User: How can an antibody grip a surface where lysines and glutamates lie among hydrophobic side chains and exposed backbone? The target is a bacterial HTH dtxR-type domain-containing protein.

Target: MVKVKQTTILIYLLAIQKLSQKKVNIKNNELATILNVTPSSVSEMLNKLIAEGFVSSEQIKLTSKGNKFIAEFKKRII

Starting antibody Fv: VH: QVQLVQSGAEVKKPGSSVKVSCKASGGTFSKNIIHWVRQAPGQGLEWIGRIFISNGNTNYNQKFKGRATITADKSTSTAYMELSSLRSEDTAVYYCARDDSDGGGAFAYWGQGTLVTVSS VL: QIQLTQSPSSLSASVGDRVTITCSASSDVIYLYWYQQKPGKAPKAWIYYTDDLASGVPSRFSGSGSGTDYTLTISSLQPEDFATYYCQQTSSTSVTFGGGTKVEIK

A model of the two together, with the target as the first chain:
Amino acid sequence: MVKVKQTTILIYLLAIQKLSQKKVNIKNNELATILNVTPSSVSEMLNKLIAEGFVSSEQIKLTSKGNKFIAEFKKRII
Amino acid sequence: QVQLVQSGAEVKKPGSSVKVSCKASGGTFSKNIIHWVRQAPGQGLEWIGRIFISNGNTNYNQKFKGRATITADKSTSTAYMELSSLRSEDTAVYYCARDDSDGGGAFAYWGQGTLVTVSS
Amino acid sequence: QIQLTQSPSSLSASVGDRVTITCSASSDVIYLYWYQQKPGKAPKAWIYYTDDLASGVPSRFSGSGSGTDYTLTISSLQPEDFATYYCQQTSSTSVTFGGGTKVEIK
């Protein structure tokens, strides 16, 4: 599994965005719950999203790249 | 203010190893991603690898498989890159660079570079 | 791993010229980054996320592209723009740079 699908990236980033409206310190298990996946699956995906620059290496939080990706997707739908 | 200061120039013989240091000041070192990039004289940029300071995980360019080792010491805010079995084509300027946590994979901060010369 | 091919490898241009540099990826990328490097200095981040100029970069620079094909354009070349430009992509396992495009005085 070499390539992460853009839809999978989007789903994770939207979940992080939604949780970020409620609190600062998002936990792996909170993200796993909202996405209905295992915590281990969340950890694997977060490592890829951090490595690709969508999620902060400091905490579970969107980078400017992550926010731009969501904004551009929303423009294409509307 | 983030700065990356690298160790000084080195002259090495073929078959030996070199270890270059990169000391960070400013910002939060423990959660950064530090990359190593080299540039041979008159040539382009070549990525060697990176270390995720938070958990110690590394990724390497496959070209350097088994020869490059990237480590970090949080207590001194210093990252290291060691290259073994040196050859003349390893002569290059070696840079460390910081992946800004909000920069999304861009290398916003670069060290001054370390010239490593490999000659017999 | 994704390879980036820049074109041309070098070009000669005059002050005031419009310059276009291309970067082609071996497979789709989401965003591309551009760096400017002057002799004897470390590279500087120049364009983020394909089309967002880094702080202090003049508006004569622009970036565009999607999928595998990306460009950096200088609308009216200035003396300070003579440098080598590199494209870069980041993936979950690796980082790749293009081979560089040297922009020289004609």

Advisor: It has to satisfy polar groups while covering the nonpolar surface between them. All structures and outcomes here come from computation, not experiment. HC and LC mark the antibody's heavy and light chains, each numbered sequentially. Each mutant is compared with the parent sequence, the best design so far.

User: What does HC glycine 104 to aspartate do?

Advisor: It is predicted to be deleterious. HC Gly104, in CDR-H3, grazes target Glu52, Gly53, Thr63 and Lys65. Aspartate may crowd that space, though the mutant has no reliable pose to confirm this.

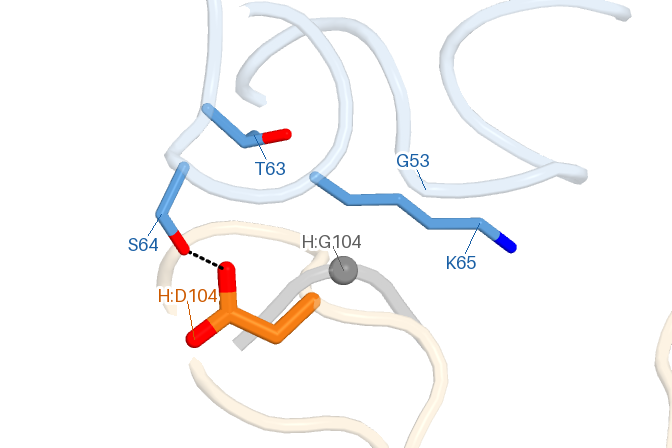
HC glycine 104 to aspartate near target Gly53 and Lys65, with the old residue gray, the new orange and the target blue. In every panel, a dashed line is a polar contact in that particular model; the text counts only contacts that most of the models share.

User: What if it comes with HC glycine 105 to alanine and LC tyrosine 31 to serine?

Advisor: This mutant ranks lower, and its placement is uncertain. HC Gly105 skims target Gly53, while LC Tyr31 in CDR-L1 lies against target Lys65, Lys68, Phe69 and Glu72, hydrogen-bonding to the glutamate. Serine probably cannot cover that surface, but the aspartate alone is already unfavorable.

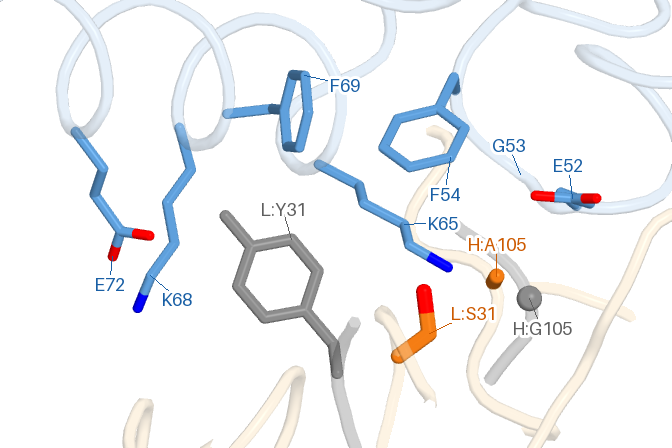
LC tyrosine 31 to serine and HC glycine 105 to alanine, overlaid near target Gly53, Phe69 and Glu72.

User: And HC isoleucine 33 to tyrosine, with LC threonine 90 and serine 91 both to glutamate?

Advisor: It is expected to be a weaker binder. HC Ile33 rests on target Ser57, and both CDR-L3 positions adjoin target Glu52. Charge repulsion is plausible, but the new contacts are unresolved.

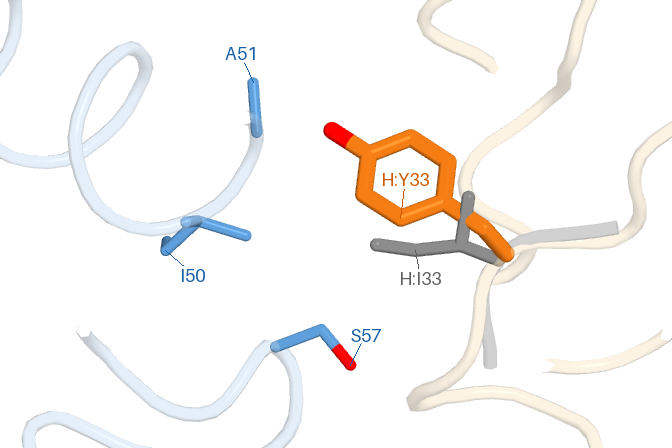
HC isoleucine 33 to tyrosine, overlaid near target Ala51 and Ser57.

User: How about HC asparagine 32 to tyrosine, HC isoleucine 53 to valine and LC serine 91 to aspartate?

Advisor: The combination ranks lower, without a dependable pose. HC Asn32 brushes target Ser57 and Glu58, and HC Ile53 makes no lasting contact. An acid beside target Glu52 is again a possible cause.

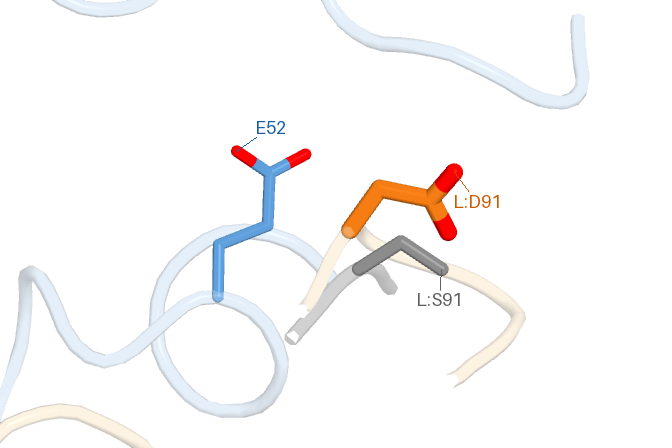
LC serine 91 to aspartate beside target Glu52.

User: What about HC lysine 31 to asparagine, HC phenylalanine 52 to isoleucine and HC aspartate 102 to serine?

Advisor: Together they are predicted to be deleterious. HC Lys31 hydrogen-bonds to target Ser57 and Glu58, HC Phe52 covers target Ile50 and Ala51, and HC Asp102 hydrogen-bonds to target Ser64. The smaller replacements may fall short, though their positions are unclear.

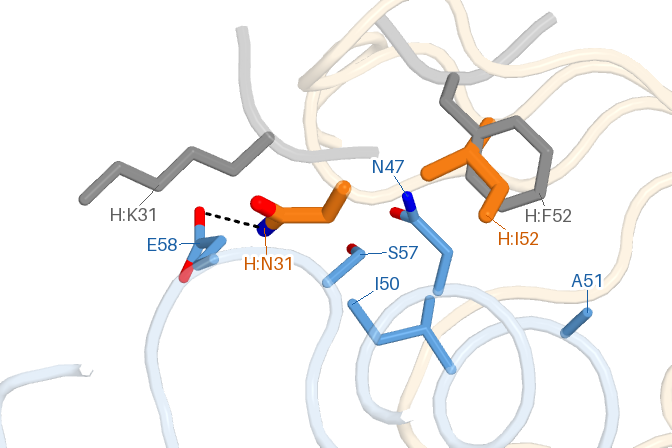
HC phenylalanine 52 to isoleucine and HC lysine 31 to asparagine near target Ile50, Ala51 and Glu58.

User: And HC isoleucine 33 to threonine, HC serine 101 to glutamine and LC serine 92 to asparagine?

Advisor: A weaker binder is expected. The original residues meet target Ser57, hydrogen-bond to target Glu58, and lean on target Lys48 and Glu52, respectively. The mutant cannot be placed reliably, and any replacement could be responsible.

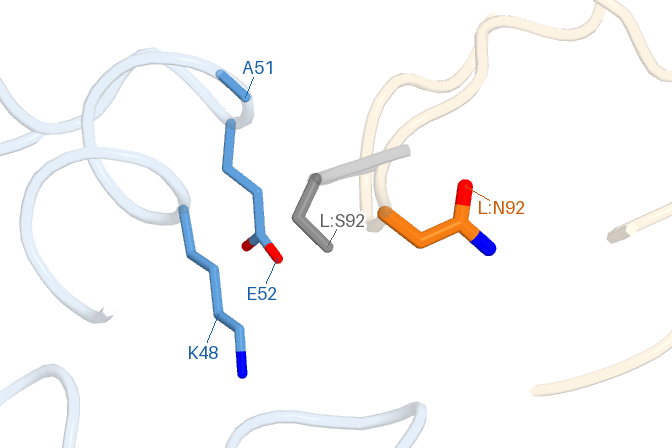
LC serine 92 to asparagine, overlaid near target Lys48 and Glu52.

User: How does HC glycine 104 to asparagine fare?

Advisor: It ranks lower, with no settled pose. Asparagine is uncharged, so repulsion from target Glu52 cannot be the whole explanation at this position.

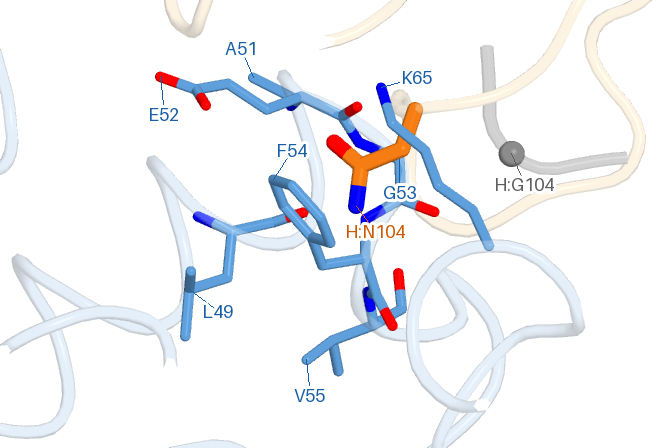
HC glycine 104 to asparagine, overlaid near target Glu52 and Gly53.

User: What of HC glycine 104 to aspartate, HC alanine 108 to glutamate and LC tyrosine 31 to threonine?

Advisor: This set is predicted to be deleterious, and its geometry is unresolved. HC Ala108 has no consistent target contact. Removing the ring from target Phe69 and Glu72 may hurt, but the aspartate again confounds the comparison.

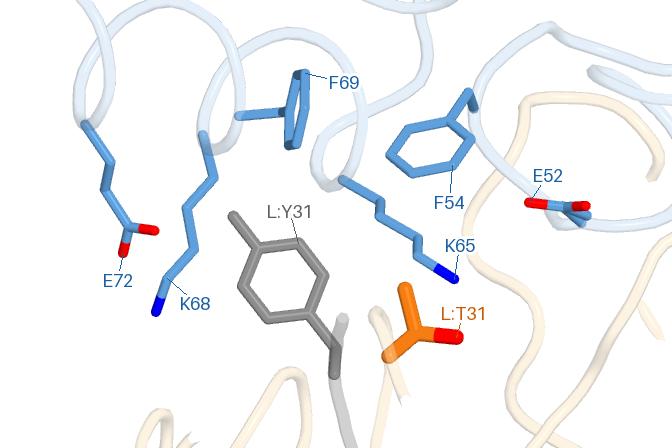
LC tyrosine 31 to threonine, overlaid near target Phe69 and Glu72.

User: And HC lysine 31 to glutamine, HC asparagine 32 to tyrosine and LC aspartate 51 to tyrosine?

Advisor: The mutant is expected to be a weaker binder. The CDR-H1 pair borders target Ser57 and Glu58, while LC Asp51 forms a salt bridge with target Lys68 that tyrosine cannot make. That loss may contribute, though no trustworthy pose emerges.

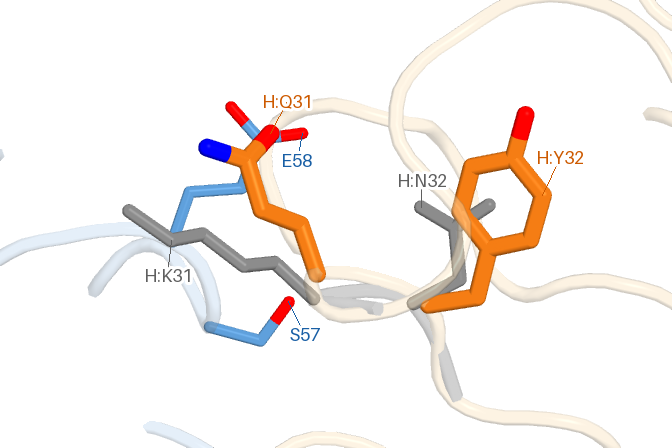
HC lysine 31 to glutamine and HC asparagine 32 to tyrosine, overlaid near target Ser57 and Glu58.

User: What happens with HC glycine 104 to serine?

Advisor: It ranks lower and leaves the complex poorly defined. Since serine, asparagine and aspartate all lose, the space by target Gly53 may admit no side chain, or the loop may need glycine's backbone flexibility.

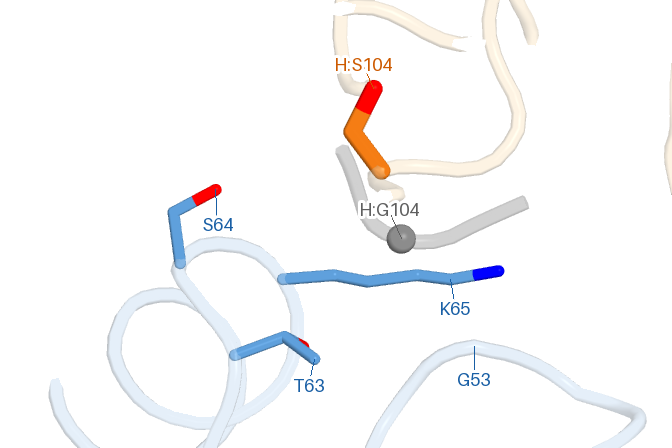
HC glycine 104 to serine near target Gly53 and Thr63.

User: And LC serine 91 to tyrosine?

Advisor: It is predicted to be deleterious. The serine only brushes target Ala51 and Glu52. A ring may be too bulky here, although its placement is uncertain.

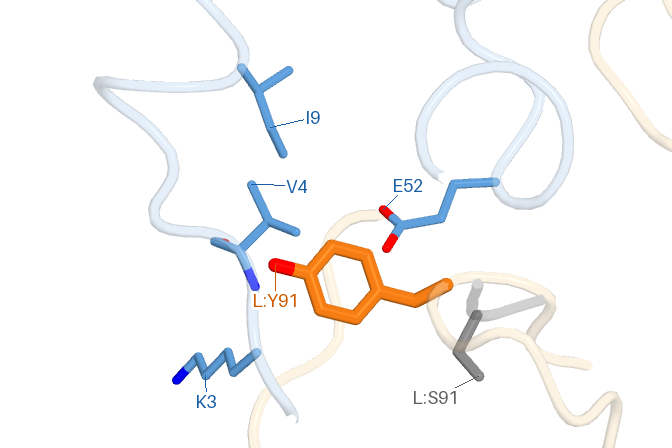
LC serine 91 to tyrosine, overlaid near target Ile9 and Glu52.

User: What about LC threonine 90 to isoleucine?

Advisor: It is expected to be a much stronger binder and becomes the parent sequence. Both residues rest against target Glu52, so that contact does not explain the gain. Elsewhere, target Ser64 gains hydrogen bonds from LC Tyr49 and the HC Asp102 backbone, and the LC Tyr49 backbone bonds to target Lys68, while HC Phe52 leaves target Ile50. The larger, nonpolar side chain may help seat the loops differently.

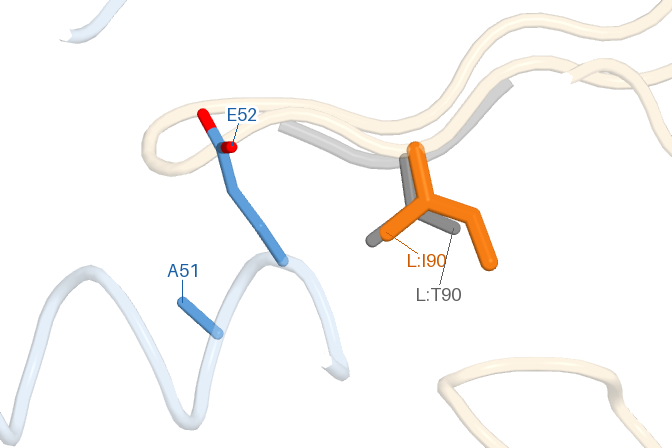
LC threonine 90 to isoleucine near target Ala51 and Glu52.

User: And LC aspartate 28 to glutamine?

Advisor: It is predicted to be neutral and is not kept. This CDR-L1 position goes from no steady contact to a hydrogen bond between its backbone and target Lys3. An added bond need not help, perhaps because it merely replaces one to water.

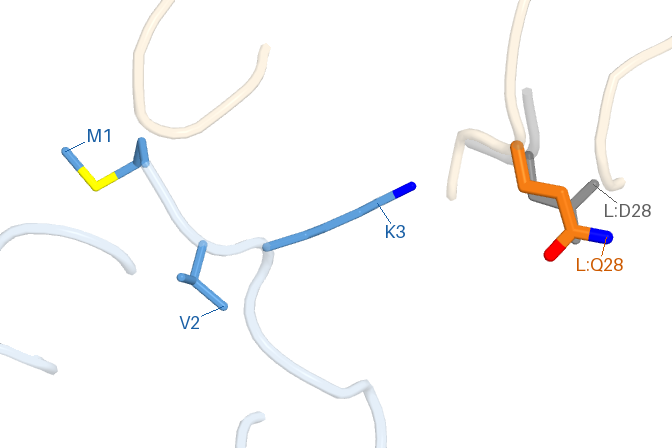
LC aspartate 28 to glutamine near target Lys3.

User: How about HC aspartate 102 to leucine, LC tyrosine 49 to aspartate and LC serine 91 to glutamine?

Advisor: This mutant ranks far lower, with no credible pose. HC Asp102 and LC Tyr49 both hydrogen-bond to target Ser64, and the tyrosine, in CDR-L2, lies along target Lys65 and Lys68. Changing both may disrupt that patch, and the glutamine may add crowding near target Glu52.

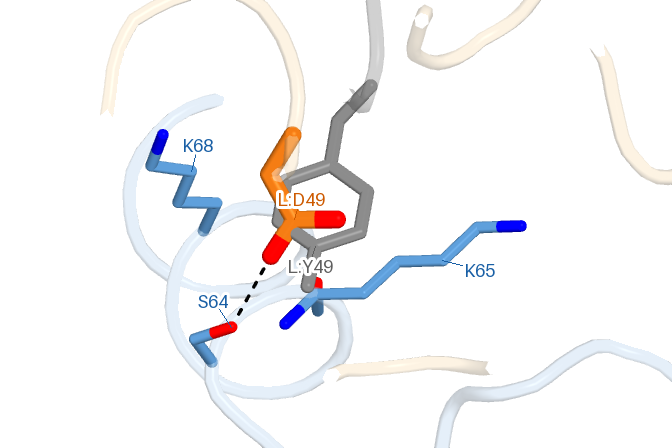
LC tyrosine 49 to aspartate near target Ser64, Lys65 and Lys68.

User: What about HC aspartate 100 to arginine, LC tyrosine 49 to glutamine and LC serine 91 to threonine?

Advisor: Together they are predicted to be beneficial, and all enter the parent sequence. LC Gln49 preserves the hydrogen bonds to target Ser64 and Lys68 and still lies against target Lys65 and Lys68, so a ring seems unnecessary. HC Arg100 grazes target Ser64, where aspartate had no steady contact. LC Thr91 keeps serine's light touch, and LC Tyr33 loses its hydrogen bond to target Lys65. These contacts do not explain the gain, and no single replacement can be credited.

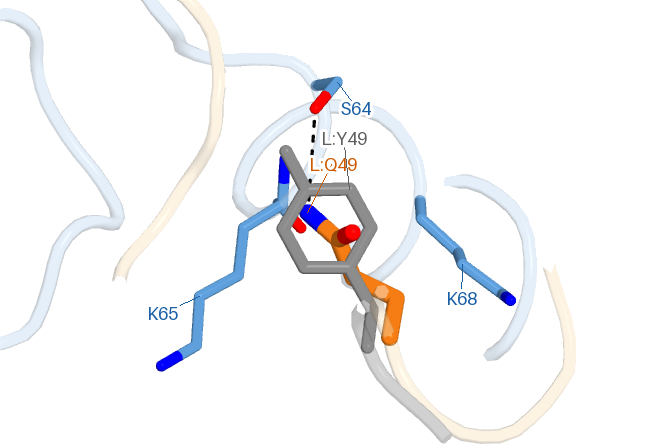
LC tyrosine 49 to glutamine near target Ser64, Lys65 and Lys68.

User: Which design ranks highest overall?

Advisor: The one carrying HC Arg100 with LC Gln49, Ile90 and Thr91. It ranks far higher than the start, and its predicted interface is moderately confident.

Its sequence: VH: QVQLVQSGAEVKKPGSSVKVSCKASGGTFSKNIIHWVRQAPGQGLEWIGRIFISNGNTNYNQKFKGRATITADKSTSTAYMELSSLRSEDTAVYYCARDRSDGGGAFAYWGQGTLVTVSS VL: QIQLTQSPSSLSASVGDRVTITCSASSDVIYLYWYQQKPGKAPKAWIYQTDDLASGVPSRFSGSGSGTDYTLTISSLQPEDFATYYCQQITSTSVTFGGGTKVEIK

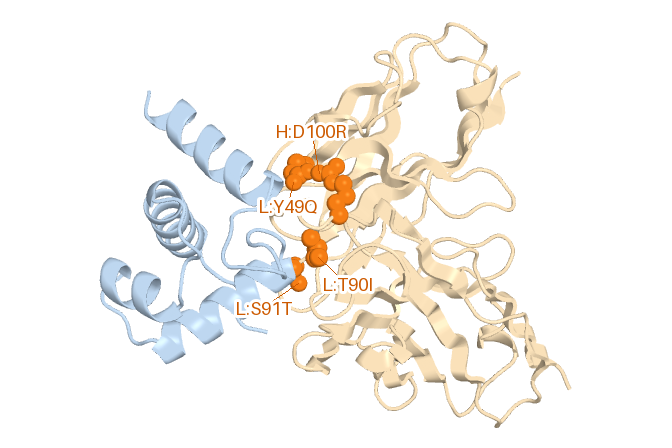
The whole complex, with the target pale blue, the antibody pale orange and side chains differing from the start as orange spheres.

User: What does this target want from a binder?

Advisor: The predictions favor acidic LC Asp51 and Asp52 opposite target Lys68, hydrophobic LC Ile30 on target Phe54 and Phe69, and aromatic LC Tyr31 along the helix from target Lys65 to Glu72. Target Ser64 takes hydrogen bonds from LC Gln49 and the HC Asp102 backbone. HC Lys31 and Ile33 meet the target's Ser57 loop, while HC Arg50 and Phe52 cover target Ala51.

The clearest preferences, from single replacements, are nonpolar isoleucine at LC position 90 and glycine at HC position 104. The predictions disfavor a bulky ring at LC position 91 and, more tentatively, acids near target Glu52 or at LC position 49.